Scientist: What surface does this 69-residue minibinder cover on its target, phosphoribosyl-ATP diphosphatase from Alphaproteobacteria?

The target is: MSKDWVKDINEMQSKYQTHDWIKNADLNQLRAFLRFRVDFLEEELTETRNAQKVIDSEEIVDGLVDLCVVAIGTLDAFGVDPYKAWDSVLEANMAKEPGVKEGRPNPLGLPDLMKPEGWTAPSHEGNHGILPKLKGE

The starting binder is: SRRERRARRWERFFYFELILMVASRIRQLQKKLPTAGGDEREEIEDQIEVLREIKPELERKFAALEAAQ

This is the structural model for those sequences.
């Protein structure tokens, strides 16, 4: 049983020769591919929200996993490194600490997220794959 | 139902992927033609012809699934 979703999704897309198609697609085809993937995500999210409203556990799990498969697959298809993108977000989020901010009224000592000195929001600069090319023309 | 809509959504997804796969295979075979000769060239051309017959069928199935959503 695999535990590496990025690897599994890359292999699935290789089976369908998705990367070869992307490599040879023209600009309009690439835009249509991205639109199809984003539209799929929108439909899946809508169905997951409907499942959430009635607490349909099976549909919630299915929806969340399907969103991950297609989101990771879209990054992979366009040459974004999903591991690097994941690490950038994870590092930024893990750098924040639960704590109590000094100098604010907080009589109950409630936690907040503390940003260390020098903290920055995650950036994907240098890891956009071929996505910038879709703005051409 | 939700399950039926999800099943159709994934069916659309995989027919879309099959269409891409056939297109990629045709392109790969076409790239071999300039250096192929004799029986190899004829075999490649036959394979391209078969794939070109299959692709519209996949496209029709995909279009039918899109119209049903």
């Amino acid at each position: 049983m695999s535990k590496d979703w990025v690897k599994d999704i890359n292999e699935m897309q290789s089976k369908y020769q998705t990367h070869d198609w992307i490599k040879n697609a023209d600009l309009n085809q690439l835009r249509a591919f991205l639109r199809f993937r984003v539209d799929f995500l929108e439909e899946e999210l809508t169905e997951t929200r409907n499942a959430q409203k009635v607490i349909d556990s099976e549909e919630i799990v299915d929806g969340l996993v399907d969103l991950c498969v297609v989101a990771i697959g879209t990054l992979d298809a366009f040459g974004v490194d999903p591991y690097k993108a994941w690490d950038s977000v994870l590092e930024a989020n893990m750098a924040k600490e639960p704590g109590v901010k000094e100098g604010r009224p907080n009589p109950l000592g409630l936690p907040d997220l503390m940003k260390p000195e020098g903290w920055t929001a995650p950036s994907h600069e240098g890891n956009h794959g071929i996505l910038p090319k879709l703005k051409g023309e | 139902s939700r399950r039926e809509r999800r099943a159709r959504r994934w069916e659309r997804f995989f027919y879309f992927e099959l269409i891409l796969m056939v297109a990629s295979r045709i392109r790969q075979l076409q790239k071999k033609l300039p250096t192929a000769g004799g029986d190899e060239r004829e075999e490649i051309e036959d394979q391209i012809e078969v794939l070109r017959e299959i692709k519209p069928e996949l496209e029709r199935k995909f279009a039918a699934l899109e119209a049903a959503q």

Colleague: A mostly helical face bearing aromatic, polar and acidic side chains. All structures and binding outcomes here are computed, not measured. Each mutant is compared with its parent, the best design so far.

Scientist: The starting binder has no reliable pose, so Glu17 and Ala23 in its first helix have no known partners. What is expected of E17D+A23E?

Colleague: Probably diminished binding. The mutant also lacks a reliable pose, leaving no contacts to explain why. The parent stays.

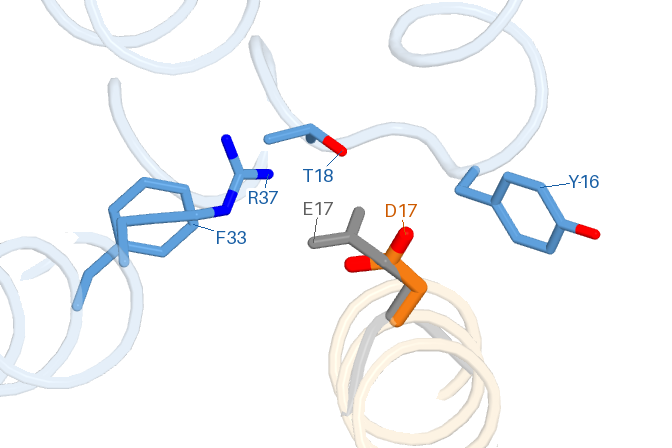
E17D near target Tyr16, Thr18, Phe33 and Arg37, with old side chains gray, new ones orange and target residues blue. Throughout, dashed lines are the polar contacts of just the one model drawn; a bond that most other predictions lack is treated as absent in the text.

Scientist: Binder Gln28 has no known partner either. True or false: A23E+Q28M would boost affinity.

Colleague: False; predicted affinity goes down, again without a trustworthy pose. Both mutants share A23E, but neither isolates it.

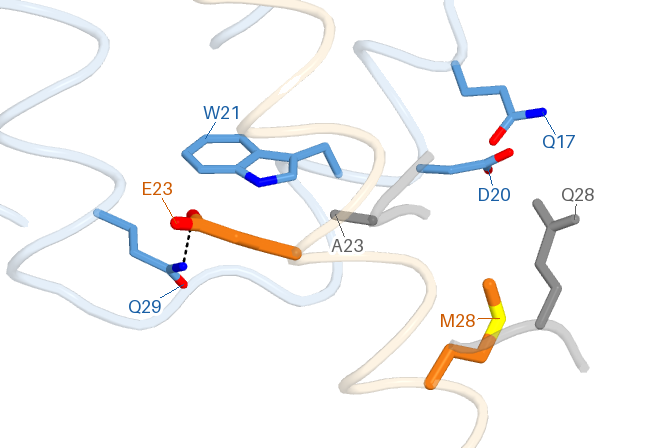
A23E+Q28M near target Gln17, Asp20, Trp21 and Gln29.

Scientist: R2A+R3K+Q69R changes both ends of this unplaced binder. Is it a poorer binder?

Colleague: No, it is predicted to be better, and becomes the parent. A pose emerges: Ala2 rests against target Glu59, Lys3 forms salt bridges with target Glu58 and Glu59, and Arg69 pairs with target Glu43. Complementary charges plausibly help, though no replacement earns the credit alone.

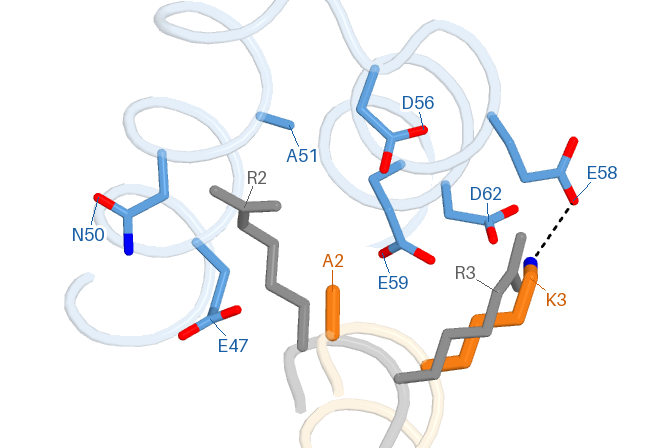
R2A and R3K near target Glu58, Glu59 and Asp62.

Scientist: Next is K3R+F13M+M21I. Besides Lys3's bridges, Phe13 lies against target Phe36, Arg37 and Phe40, and Met21 against target Tyr16 and Gln17. Summarise the consequence.

Colleague: Reduced binding is predicted, so the parent stays. The pose becomes uncertain, which obscures the cause.

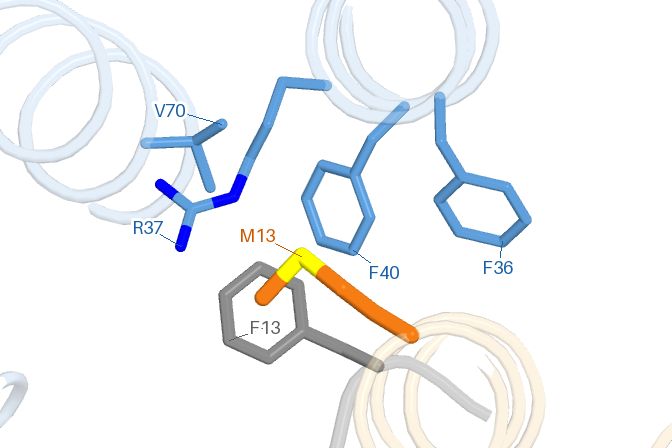
F13M near target Phe36, Arg37, Phe40 and Val70.

Scientist: F13M+S24V replaces that same Phe13, plus Ser24, which hydrogen-bonds to target Asp20. Does it attach better?

Colleague: Yes, far better in the prediction, and it becomes the parent. Met13 keeps all three partners, while Val24 nestles against target Trp21, Asn24 and Ala25. Lys3 also gains a bridge to target Asp62. Valine's nonpolar surface probably suits the tryptophan and alanine, although its effect can't be separated from methionine's.

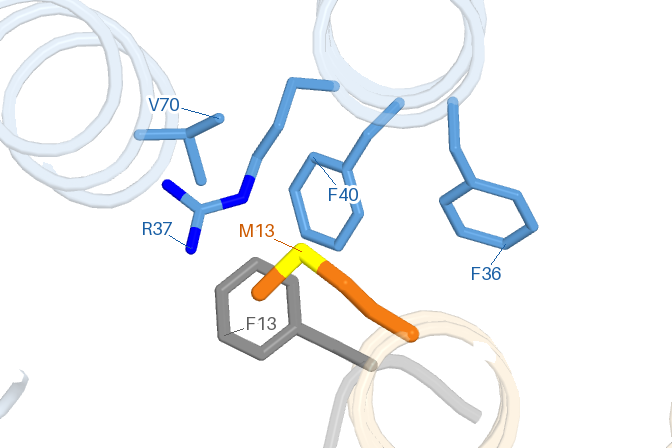
F13M beside target Phe36, Arg37, Phe40 and Val70.

Scientist: Arg9 touches target Phe40 and bridges target Glu43, Glu44 and Glu47. Leu20 sits against target Trp21, Gln29 and Phe33. Is R9N+L20Y stronger?

Colleague: No, it's predicted to be far weaker, with no dependable pose. Asparagine lacks arginine's charge and reach, and tyrosine may crowd leucine's site.

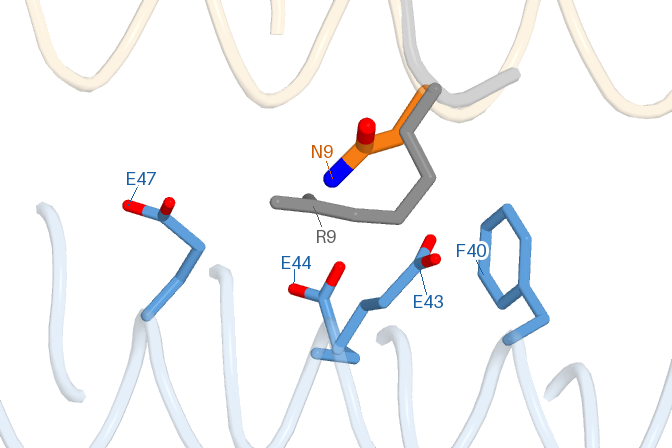
R9N near target Phe40, Glu43, Glu44 and Glu47.

Scientist: Binder Ser1, and Arg52 and Lys61 in the second helix, make no lasting target contact. What is expected of S1G+R52K+K61I?

Colleague: Probably unchanged binding, so the parent stays. The new residues also stay clear of the target. Binder Arg25 loses its bridge to target Asp20, apparently at little cost.

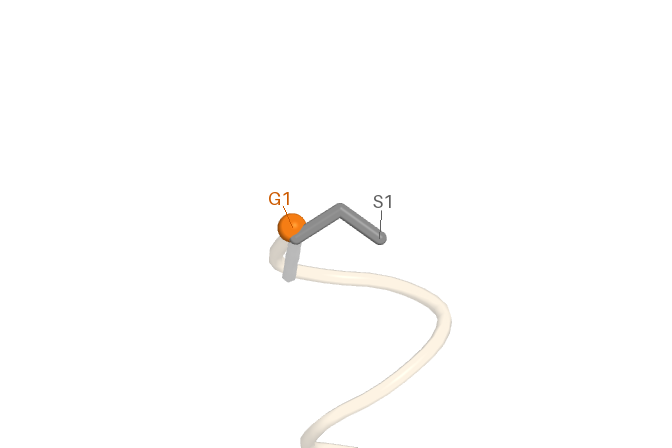
S1G, with no target residue close enough to draw.

Scientist: Glu17 touches target Phe33 and bridges target Arg37; Gln28 touches and hydrogen-bonds to target Asn24. True or false: E17D+Q28M would boost affinity.

Colleague: False; predicted affinity stays about level, and neither replacement is kept. Asp17 retains the bridge but leans on target Trp21 instead, and Met28 still touches target Asn24. Either acid seems workable, and the hydrogen bond looks dispensable.

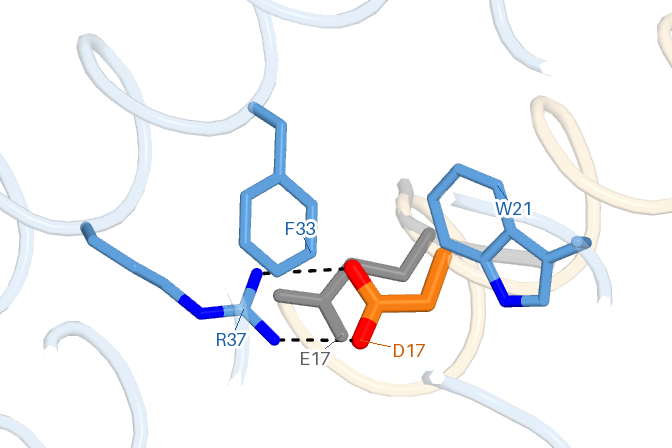
E17D near target Trp21, Phe33 and Arg37.

Scientist: Arg6 bridges target Glu44, Glu59, Asp62 and Asp66, Phe16 meets target Ala32 and Phe36, and Leu20 sits as before. Is R6E+F16L+L20A a poorer binder?

Colleague: Yes, far poorer by prediction, with no reliable pose. Glutamate would probably be repelled by those acids, while the two smaller side chains offer less hydrophobic surface.

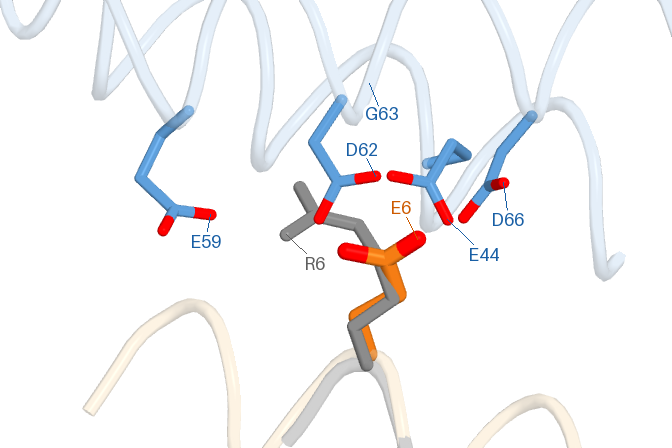
R6E laid onto the parent's pose, near target Glu44, Glu59, Asp62 and Asp66.

Scientist: Ala2 touches target Glu59, while Phe16 and the second helix's Phe62 share target Phe36. Summarise A2S+F16D+F62Y.

Colleague: Greatly reduced binding is predicted. Ser2 adds a hydrogen bond to target Glu59, but Asp16 loses target Ala32, and both Tyr62 and Met13 lose hold of target Phe36. A charge beside that ring is likely costly, and tyrosine's hydroxyl may contribute.

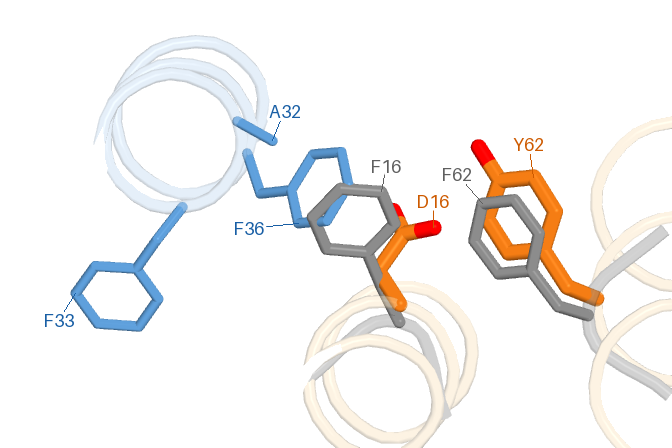
F16D and F62Y near target Ala32, Phe33 and Phe36.

Scientist: Lys3 bridges target Glu58, Glu59 and Asp62, and Arg9 has its three glutamate partners. Does K3Q+R9Q attach better?

Colleague: No, it's modelled to attach far less well. Gln3 only grazes target Glu59, while Gln9 still lies against target Phe40 and Glu43. All their salt bridges vanish, suggesting that a long polar side chain can't substitute for positive charge.

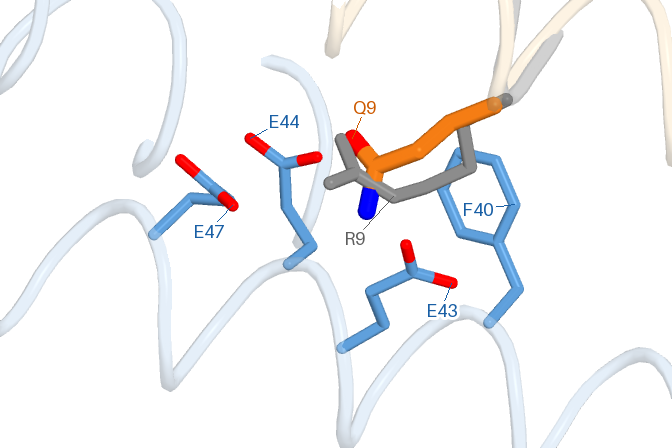
R9Q near target Phe40, Glu43, Glu44 and Glu47.

Scientist: Met13 covers target Phe36, Arg37 and Phe40, and Phe14 touches target Tyr16. Arg27 bridges target Asp26 and hydrogen-bonds to target Gln29 and the Asn24 backbone. Is M13Q+F14L+R27P stronger?

Colleague: No, it's predicted to be much weaker. Leu14 keeps its partner, but Gln13 loses target Arg37 and Pro27 makes no lasting contact. Glutamine may be too polar for the aromatic patch, and proline probably disturbs the helix.

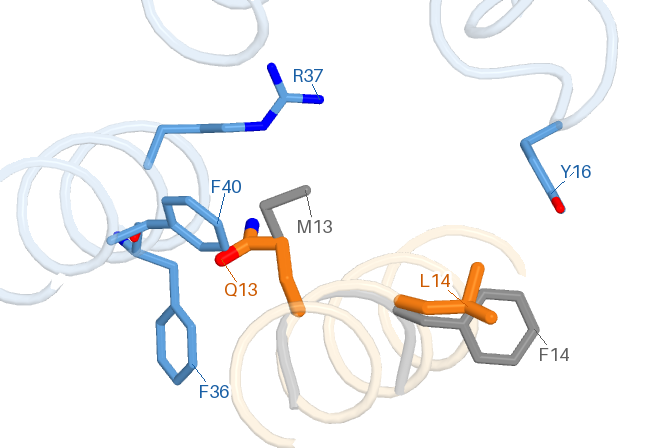
M13Q and F14L near target Tyr16, Phe36, Arg37 and Phe40.

Scientist: Met21 now touches target Gln17 and Trp21, with Arg27 and Gln28 placed as before. What is expected of M21A+R27Q+Q28M?

Colleague: Probably improved binding, making this the parent. Ala21 retains target Trp21, Gln27 keeps only the hydrogen bond to target Gln29, and Met28 rests on target Asn24. Contacts are lost overall, so they don't explain the gain.

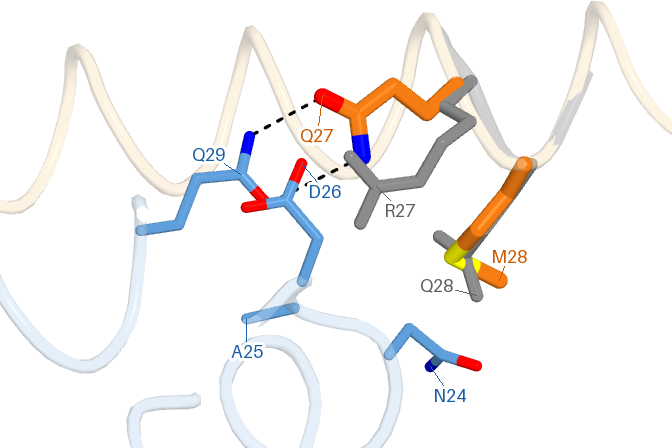
R27Q and Q28M near target Asn24, Ala25, Asp26 and Gln29.

Scientist: Ala2 touches target Glu59, Val24 sits against target Trp21, Asn24 and Ala25, and Arg69 bridges target Glu43. True or false: A2G+V24R+R69E would boost affinity.

Colleague: False; predicted affinity falls sharply. Gly2 hardly reaches its partner. Arg24 gains target Gln29 and a hydrogen bond to the target's Asn24 backbone, but leaves Trp21. Glu69 faces target Glu43, so repulsion likely compounds the lost tryptophan contact.

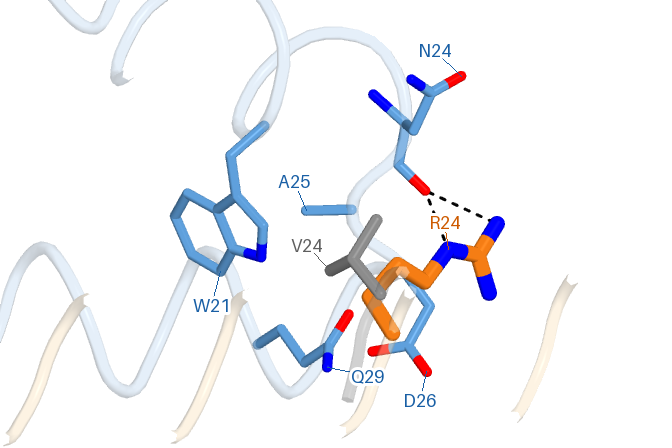
V24R near target Trp21, Asn24, Ala25 and Gln29.

Scientist: Gln27 hydrogen-bonds to target Gln29, and Phe62 lies against target Phe36. Is Q27Y+F62V a poorer binder?

Colleague: Yes, it's predicted to be far poorer. Neither new residue holds a contact, and Met13 again loses target Phe36. That happens in both mutants replacing Phe62, hinting that it supports the hydrophobic cluster.

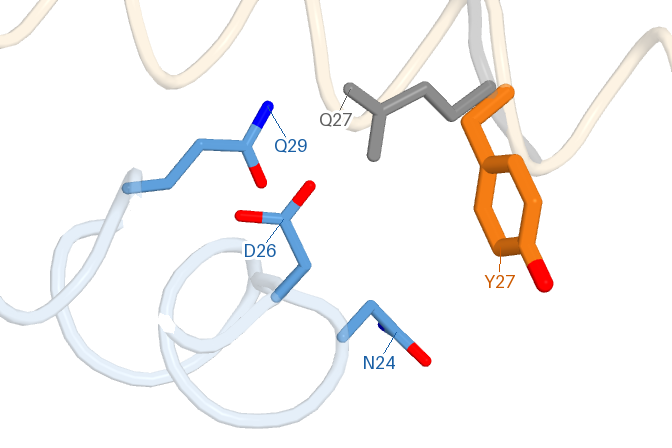
Q27Y near target Asn24, Asp26 and Gln29.

Scientist: R6N+E17F+L20G replaces Arg6 among the target's acids, Glu17 at target Phe33 and Arg37, and Leu20 at target Trp21, Gln29 and Phe33. Summarise the consequence.

Colleague: Greatly reduced binding is predicted, without a credible pose. Removing two charges forfeits their salt bridges, and glycine probably leaves a gap and loosens the helix.

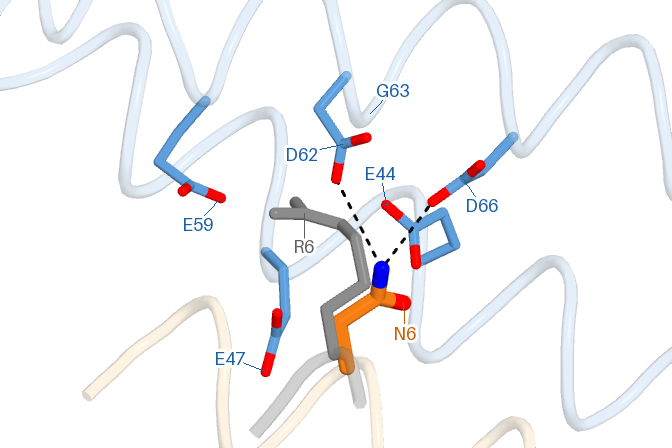
R6N near target Glu44, Glu59, Asp62 and Asp66.

Scientist: Arg9 now touches target Phe40 and bridges target Glu43 and Glu44; Val24 and Arg69 sit as before. Does R9D+V24T+R69K attach better?

Colleague: No, far less well in the prediction. Asp9 lands near target Glu43, Glu44 and Glu47, likely repelling them. Thr24 loses target Trp21, Lys69 scarcely reaches target Glu43, and binder Arg5 and Arg6 each lose a bridge.

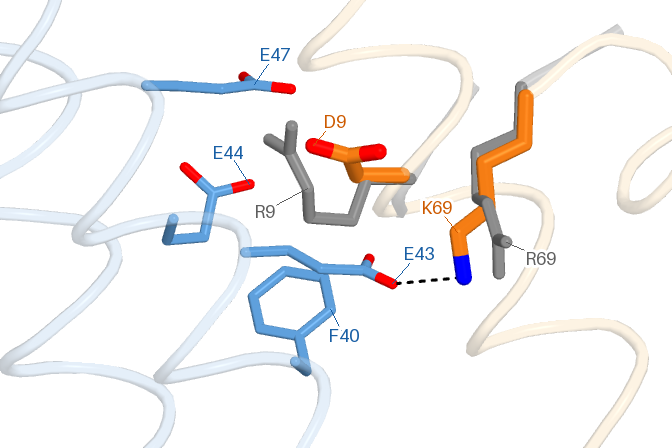
R9D and R69K near target Phe40, Glu43, Glu44 and Glu47.

Scientist: Which design is best overall?

Colleague: The one carrying R2A+R3K+F13M+M21A+S24V+R27Q+Q28M+Q69R. It has a confidently modelled interface and is predicted to bind far better than the start.

Its sequence is: SAKERRARRWERMFYFELILAVAVRIQMLQKKLPTAGGDEREEIEDQIEVLREIKPELERKFAALEAAR

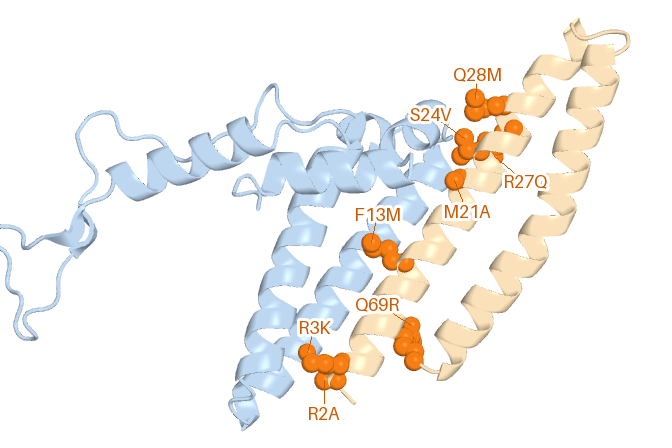
The final complex, with the target pale blue, the binder pale orange and side chains that differ from the start as orange spheres.

Scientist: What does this target want from a binder?

Colleague: The predictions favor positive side chains facing the target's acidic cluster: binder Lys3, Arg6, Arg9 and Arg69, joined by Arg5 and Arg12. They favor hydrophobic Met13, Phe16 and Phe62 around target Phe36, and Leu20 and Val24 against target Trp21. Binder position 17 accepts either acid opposite target Arg37, and Gln27 offers target Gln29 a hydrogen bond. Binder Trp10 contacts target Phe40, Asp66, Val69 and Val70, but is never varied.

They disfavor removing or reversing those positive charges, making the hydrophobic positions polar, shrinking Leu20, and putting proline or glycine within the first helix. Since every mutant combines replacements, each preference for a single position remains an inference.